Q: The target is coenzyme PQQ synthesis protein D (PqqD) from Sphingomonadaceae: MIVRKQGDWLTASVGDEVLMMSADHGTYVGLNAVGARIWTLLDEIDDREDLCARLCEEFTVTPEVCAREVTMFLDALAAQGAIISEPSGGRSP

The starting antibody Fv, with VH and VL each numbered sequentially: VH: QVQLQESGPGLVKPSETLSLTCTVSGFSDDYADYHWVRQAPGKGLEWLGVIYGSGLKAYNTPFTSRLTISVDTSKNQFSLKLSSVTAADTAVYYCARSYDDAIDHWGQGTLVTVSS VL: EIVLTQSPDFQSVTPKEKVTITCRASQSVSDKLHWYQQKPDQSPKLLIKHASTLVSGIPSRFSGSGSGTDFTLTINSLEAEDAATYYCQQSLLSPLTFGQGTKLEIK

Predicted structure:
Amino acid sequence: MIVRKQGDWLTASVGDEVLMMSADHGTYVGLNAVGARIWTLLDEIDDREDLCARLCEEFTVTPEVCAREVTMFLDALAAQGAIISEPSGGRSP
Amino acid sequence: QVQLQESGPGLVKPSETLSLTCTVSGFSDDYADYHWVRQAPGKGLEWLGVIYGSGLKAYNTPFTSRLTISVDTSKNQFSLKLSSVTAADTAVYYCARSYDDAIDHWGQGTLVTVSS
Amino acid sequence: EIVLTQSPDFQSVTPKEKVTITCRASQSVSDKLHWYQQKPDQSPKLLIKHASTLVSGIPSRFSGSGSGTDFTLTINSLEAEDAATYYCQQSLLSPLTFGQGTKLEIK
């Protein structure tokens, strides 16, 4: 599964959260520390399995927990129009 | 069976902060999301924001810096704070649960009146 | 944001007749369109999810159809208890948005 950022989102720290903001979207999105890290990693990593592997290293969680949490988080981002997903069959190195 | 119940003060003075809590019972470990929706007297439904099962939050833009949604998982509660209220914020406030994209459970609703 | 426009805004109807309410989205919402009933002084109640799926416990006289931008809620053989306001709602993209509502009254 290939995941890419979509839209012009800016981030800013507000209290204990990171807010994602865009003039083109009708919502503000709040991220916790893990969510903020996932958002940053999407600049480097576009493969869901690779993203999970990196997060397992960084946060010392089981692969099963990581896969579930990442899936839930990416689904929520997609609902905000912040990412798009596509099958990995056409992956380009 | 999932049930939601709003609680909090029904009267708030202008410029102060409206604060409500939703208590969730009959908890499920499904991929459920929790929303705040309001309805001004005689008007339609207005979505305020959501907290997803992932912990991601989204807020409707008109409420930008005034709105905070938080969760206390130890108490099965999520909360709404709306700062700097005016008479325009007088409404019935609902907490709600969605599953598979559809809002399938609504709280009873609580009227909050903004008046001096 | 995705605007949902319902028609009609209001309808006075005779029991036993068929009622049709439409919802038009400003852009495609696929099948991510849901219908709610709200009786006076009550919370909304989900009737139809994903355009056409009848929710368990809802009478079979209710049905939904459509996809993309044009959706319909149908009540076959209206009953007096169906007097309420009906809302469509899209869940494709945030912000979640509702139609302005259709109020049904019994003649």
């Amino acid at each position: 599964m290939i995941v890419r950022k979509q839209g012009d989102w800016l981030t800013a720290s507000v209290g204990d959260e990171v807010l994602m903001m865009s003039a083109d979207h009708g919502t503000y999105v709040g991220l916790n520390a893990v969510g903020a890290r996932i958002w940053t990693l999407l600049d480097e990593i576009d493969d869901r399995e690779d993203l999970c592997a990196r997060l397992c290293e960084e946060f010392t969680v089981t692969p099963e927990v990581c896969a579930r949490e990442v899936t839930m988080f990416l689904d929520a981002l997609a609902a905000q129009g912040a990412i798009i997903s596509e099958p990995s069959g056409g992956r380009s190195p | 069976q999932v049930q939601l119940q709003e609680s909090g003060p029904g009267l708030v003075k202008p410029s102060e902060t409206l604060s409500l809590t939703c208590t969730v019972s009959g908890f499920s470990d499904d991929y459920a999301d929790y929303h705040w929706v309001r309805q001004a007297p005689g008007k339609g439904l207005e979505w305020l924001g959501v907290i997803y099962g992932s912990g991601l939050k989204a807020y409707n833009t008109p409420f930008t810096s005034r709105l905070t949604i938080s969760v206390d998982t130890s108490k099965n509660q999520f909360s709404l704070k709306l700062s700097s209220v005016t008479a325009a914020d007088t409404a019935v406030y609902y907490c709600a649960r969605s599953y598979d994209d559809a809002i399938d459970h609504w709280g009873q609703g609580t009227l909050v009146t903004v008046s001096s | 944001e995705i605007v949902l426009t319902q028609s009609p805004d209001f309808q006075s109807v005779t029991p036993k007749e068929k009622v049709t309410i439409t919802c038009r989205a400003s852009q495609s919402v696929s099948d991510k369109l849901h219908w709610y009933q709200q009786k006076p002084d009550q919370s909304p109640k989900l009737l139809i999810k994903h355009a056409s799926t009848l929710v368990s416990g809802i009478p079979s006289r209710f049905s939904g159809s459509g996809s993309g931008t044009d959706f319909t809620l149908t009540i076959n053989s209206l009953e007096a208890e169906d007097a309420a306001t009906y809302y469509c709602q899209q869940s494709l993209l945030s912000p979640l948005t509702f139609g302005q509502g259709t109020k049904l009254e019994i003649k």

A: All structures and binding outcomes here are computed predictions, not measurements.

Q: True or false: compared with the start, VH G55R/Y59T with VL S94Y changes binding very little.

A: False; predicted binding deteriorates sharply. In the starting CDR-H2, Gly55 grazes target Gly30, while Tyr59 packs against target Tyr28 and pairs with its backbone. VL Ser94, in CDR-L3, hydrogen-bonds to target Ala79 and Gln80. The variant has no reliable pose, and no single substitution can be blamed.

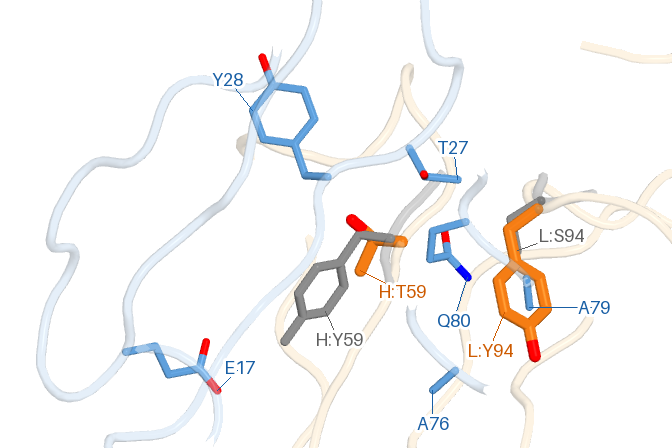
VL S94Y and VH Y59T overlaid on the earlier pose, with old side chains gray, new ones orange, and target residues including Tyr28 and Gln80 blue. Throughout, dashed lines are the polar contacts of just the one model drawn; the description keeps to bonds found in a majority of the models.

Q: True or false: with VH G53P/S54Y/L56E, the antibody no longer binds as well.

A: True, it is predicted to bind far less well. In CDR-H2, Gly53 and Ser54 originally meet target Met72, and Leu56 nestles among target Val29, Leu31, Phe73, Ala76 and Leu77. Burying a charge there is probably costly, though the other substitutions may contribute.

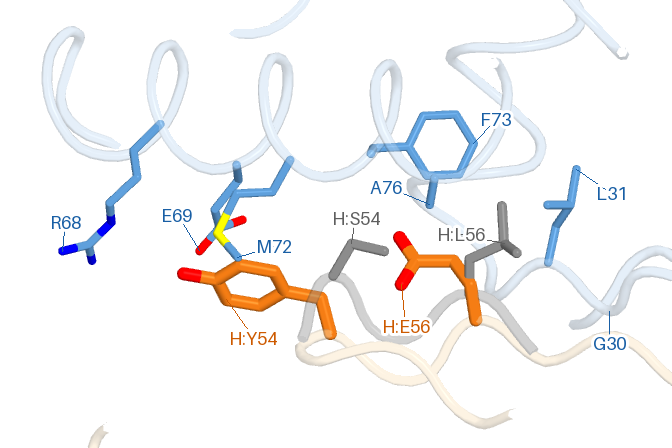
VH S54Y/L56E near target Leu31, Met72 and Phe73.

Q: Would VH Y31R with VL L93G/S94P disrupt binding?

A: Yes, modelled binding is badly disrupted, leaving no dependable pose. Beforehand, Tyr31 in CDR-H1 rests against target Arg68 and Met72, and VL Leu93 skims target Ala78, Ala79 and Gly81. Adjacent glycine and proline could reshape CDR-L3, but their effects are not separated here.

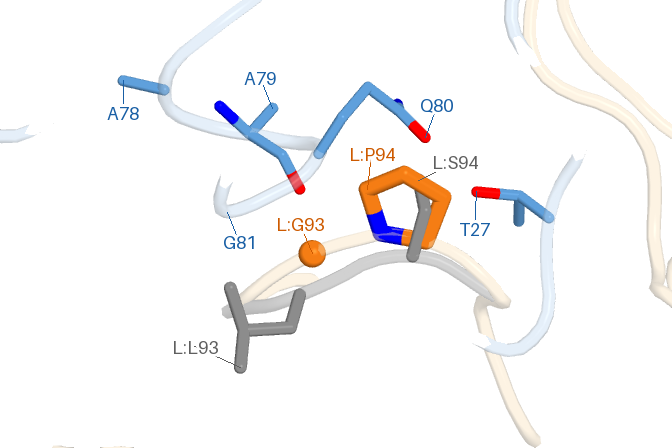
VL L93G/S94P overlaid on the earlier pose, near target Ala79 and Gln80.

Q: Is binding lost with VH L56Q?

A: Yes, predicted binding declines steeply. Glutamine is near leucine in size, but its polar amide presumably suits the hydrophobic patch around target Phe73 poorly.

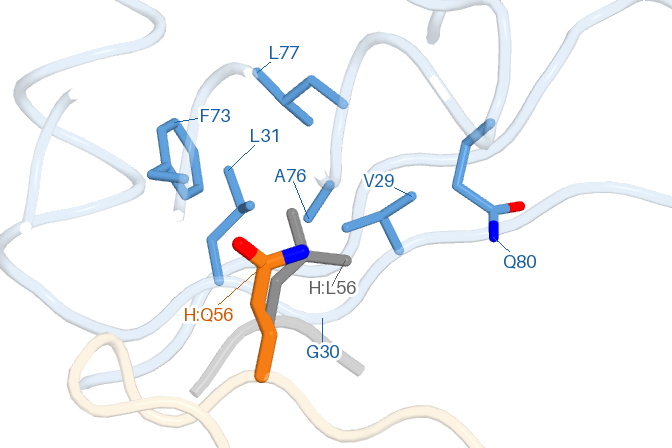
VH L56Q among target Val29, Leu31, Phe73 and Leu77.

Q: Tell me what VL P95L does to affinity.

A: It greatly lowers predicted affinity. Pro95 in CDR-L3 lies against target Gly26 and Thr27, whereas the leucine variant cannot be placed with confidence. The compact ring may both fit this surface and brace the loop.

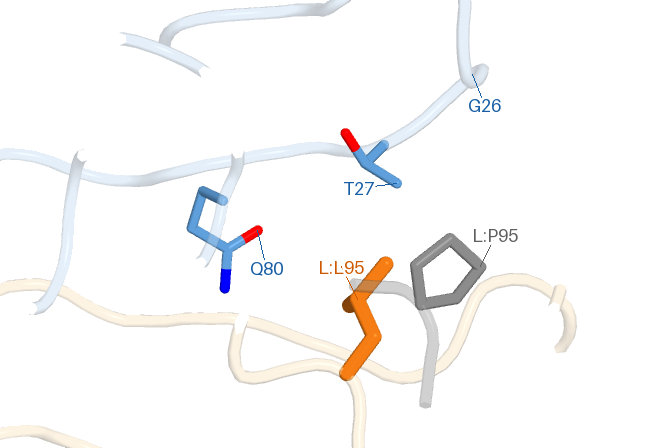
VL P95L beside target Gly26, Thr27 and Gln80.

Q: True or false: VH L56F changes binding very little.

A: False; computed binding is far worse. Hydrophobicity alone seems insufficient, since a rigid aromatic ring may not fit where leucine sits between the target's strand and helix.

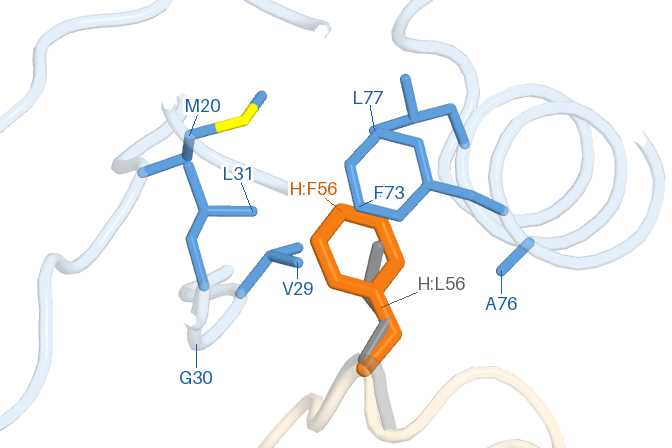
VH L56F among target Val29, Leu31 and Phe73.

Q: True or false: with VL S94F, the antibody binds less well than the start.

A: True, and by a wide predicted margin. Phenylalanine lacks the hydroxyl that lets serine bond with target Gln80, and its bulk may disturb the backbone pairing with target Ala79. No trustworthy pose emerges to settle this.

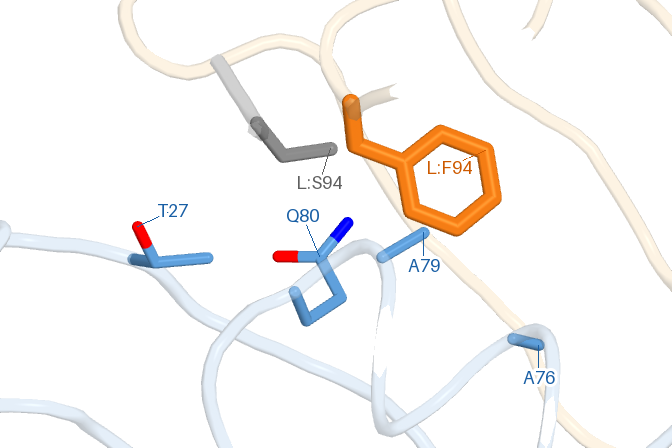
VL S94F near target Ala79 and Gln80.

Q: Would VH S54L/L56S/K57N disrupt binding?

A: Yes, severely, according to the prediction. VH Lys57 originally forms a salt bridge with target Glu17 and a backbone hydrogen bond with target Gly30. This variant removes that charge and the Leu56 side chain while enlarging position 54, and any of these could hurt.

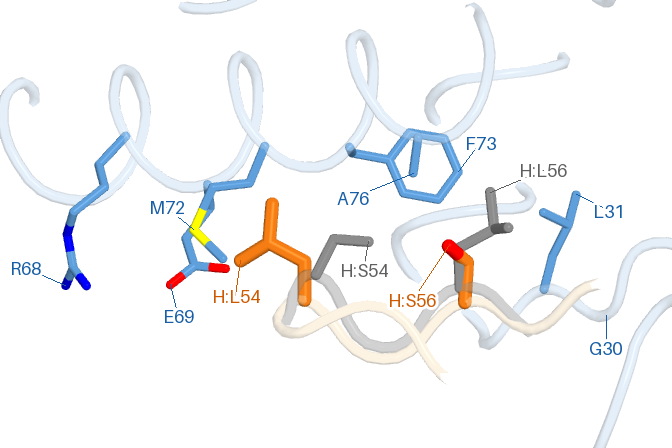
VH S54L/L56S overlaid on the earlier pose, near target Leu31, Met72 and Phe73.

Q: Is binding lost with VH S54Y alone?

A: Yes, modelled binding falls sharply. Serine fits against Met72 and Phe73 on the target helix, where tyrosine probably lacks room, although its placement is uncertain.

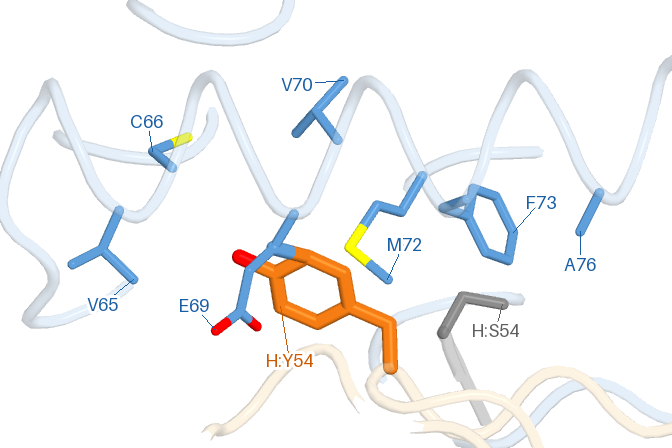
VH S54Y near target Glu69, Met72 and Phe73.

Q: Tell me what VH Y31R alone does to affinity.

A: It leaves predicted affinity about unchanged. Arginine gives up tyrosine's packing against target Arg68 and only brushes Met72, so that packing appears dispensable. This points to VL L93G/S94P as the likelier problem in the earlier combination. The start remains the best design so far.

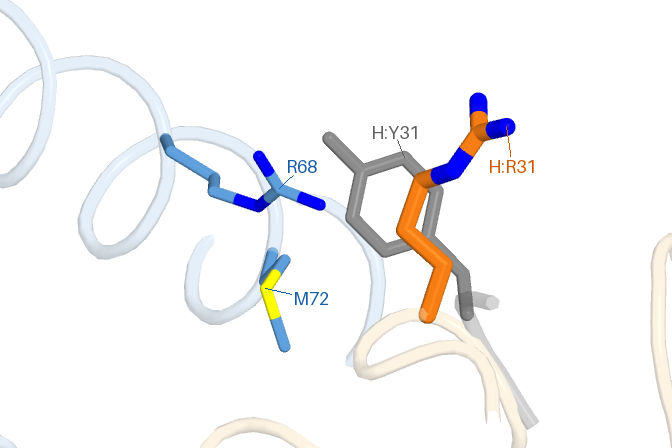
VH Y31R beside target Arg68 and Met72.

Q: True or false: VH L56Y makes little difference to binding.

A: False; predicted binding deteriorates greatly, with no credible pose. Like phenylalanine, tyrosine is probably the wrong shape for the space leucine fills.

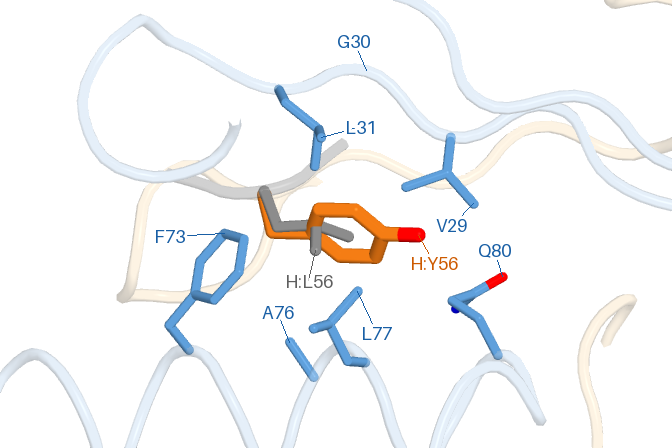
VH L56Y overlaid on the earlier pose, among target Val29, Phe73 and Leu77.

Q: True or false: with VH S54G, the antibody no longer binds as well.

A: False; it is predicted to bind better, and this becomes the best design so far. Serine's packing gives way to glancing contacts with target Asn32, Glu69 and Met72, and VH Lys57 loses its packing against target Glu17. These contacts do not explain the gain, though glycine may ease the loop's turn.

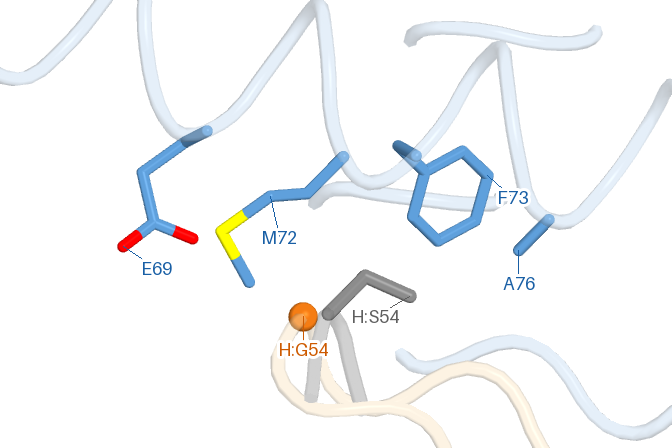
VH S54G near target Glu69, Met72 and Phe73.

Q: Would adding VH Y59M disrupt binding?

A: No, it greatly enhances predicted binding and is carried forward with S54G. Methionine keeps both the backbone hydrogen bond and the packing with target Tyr28, while VH Lys57 loses its salt bridge. A flexible side chain may settle better against Tyr28, but the contacts alone do not show why it wins.

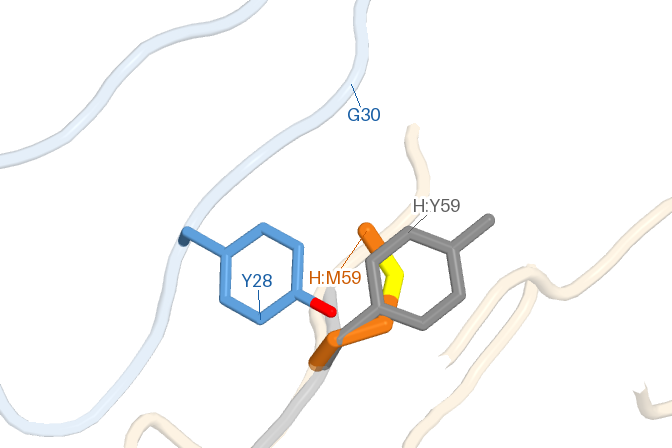
VH Y59M beside target Tyr28 and Gly30.

Q: Is binding lost when VL S94P is added?

A: Yes, computed binding declines heavily. Proline packs against target Ala79 and Gln80 but, lacking a backbone NH and a hydroxyl, loses serine's hydrogen bonds to them. Elsewhere, VH Tyr31 leaves target Arg68, VH Tyr52 and Ala58 gain packing, and the Lys57 salt bridge returns. Those gains apparently cannot replace the hydrogen bonds.

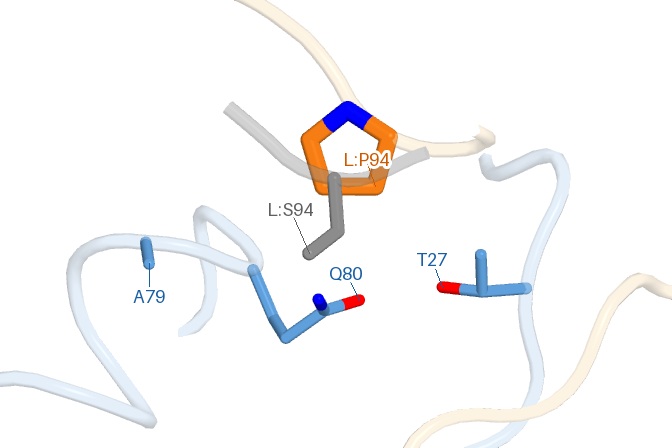
VL S94P near target Thr27, Ala79 and Gln80.

Q: Tell me what VH G55A does to affinity.

A: It lowers expected affinity drastically, so glycine stays. Gly55 only grazes target Gly30 and Asn32, whereas alanine bonds to the Asn32 backbone and packs against target Phe73. VH Gly54 and VL Ser94 gain contacts too. The loss is therefore not evident from contacts; perhaps the loop needs a backbone shape that favors glycine.

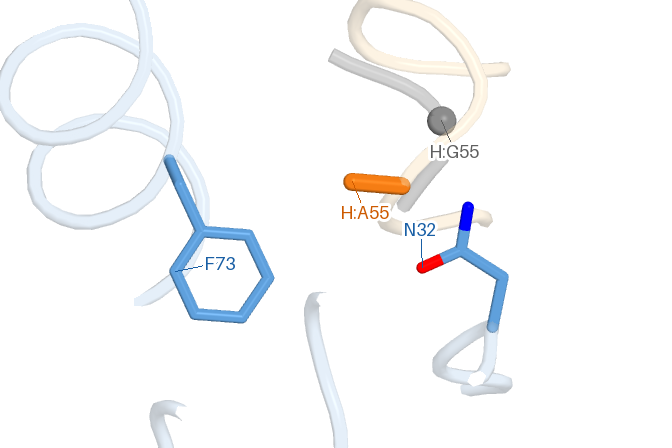
VH G55A beside target Asn32 and Phe73.

Q: True or false: compared with the best design so far, VH G53A/G54S with VL L92K changes binding very little.

A: False; predicted binding improves, and the substitutions are kept. Restored VH Ser54 again packs against target Met72 and Phe73. VH Ala53 and CDR-L3 Lys92, like their predecessors, only skim target Met72 and Ala79, respectively. None can be credited alone, and since glycine beats serine earlier, the preference at position 54 may depend on its surroundings.

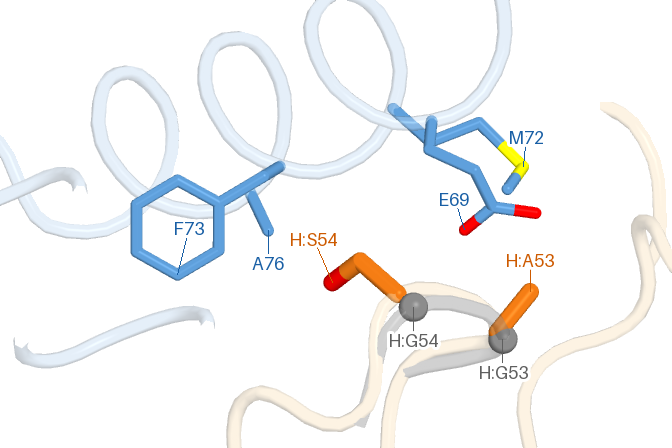
VH G53A/G54S near target Glu69, Met72 and Phe73.

Q: Which design is best overall?

A: The one carrying VH G53A/Y59M and VL L92K, which has a confidently modelled interface and is predicted to bind far better than the start: VH: QVQLQESGPGLVKPSETLSLTCTVSGFSDDYADYHWVRQAPGKGLEWLGVIYASGLKAMNTPFTSRLTISVDTSKNQFSLKLSSVTAADTAVYYCARSYDDAIDHWGQGTLVTVSS VL: EIVLTQSPDFQSVTPKEKVTITCRASQSVSDKLHWYQQKPDQSPKLLIKHASTLVSGIPSRFSGSGSGTDFTLTINSLEAEDAATYYCQQSKLSPLTFGQGTKLEIK

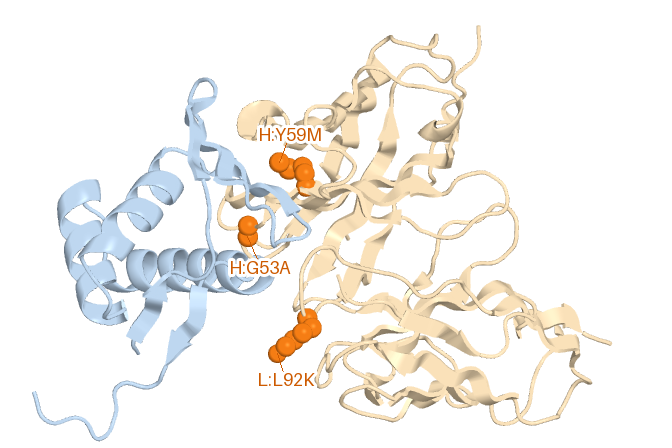
The final complex, with the target pale blue, the antibody pale orange and side chains that differ from the start as orange spheres.

Q: What does this target want from a binder?

A: The predictions favor leucine at VH 56, filling the hydrophobic patch between the target's strand and helix. Alongside it, VH Lys57, Met59 and framework Thr61 pair with the backbone of target Gly30, Tyr28 and Gly26, with methionine preferred over tyrosine at 59. They also favor small residues at VH 53 and 54, glycine at VH 55, serine at VL 94 for hydrogen bonds to target Ala79 and Gln80, and proline at VL 95 against target Gly26 and Thr27. VH 31 accepts either tyrosine or arginine.

They disfavor polar or aromatic residues at VH 56, bulk at VH 54, even alanine at VH 55, aromatics or proline at VL 94, and leucine at VL 95. Extra contacts do not by themselves mean better predicted binding.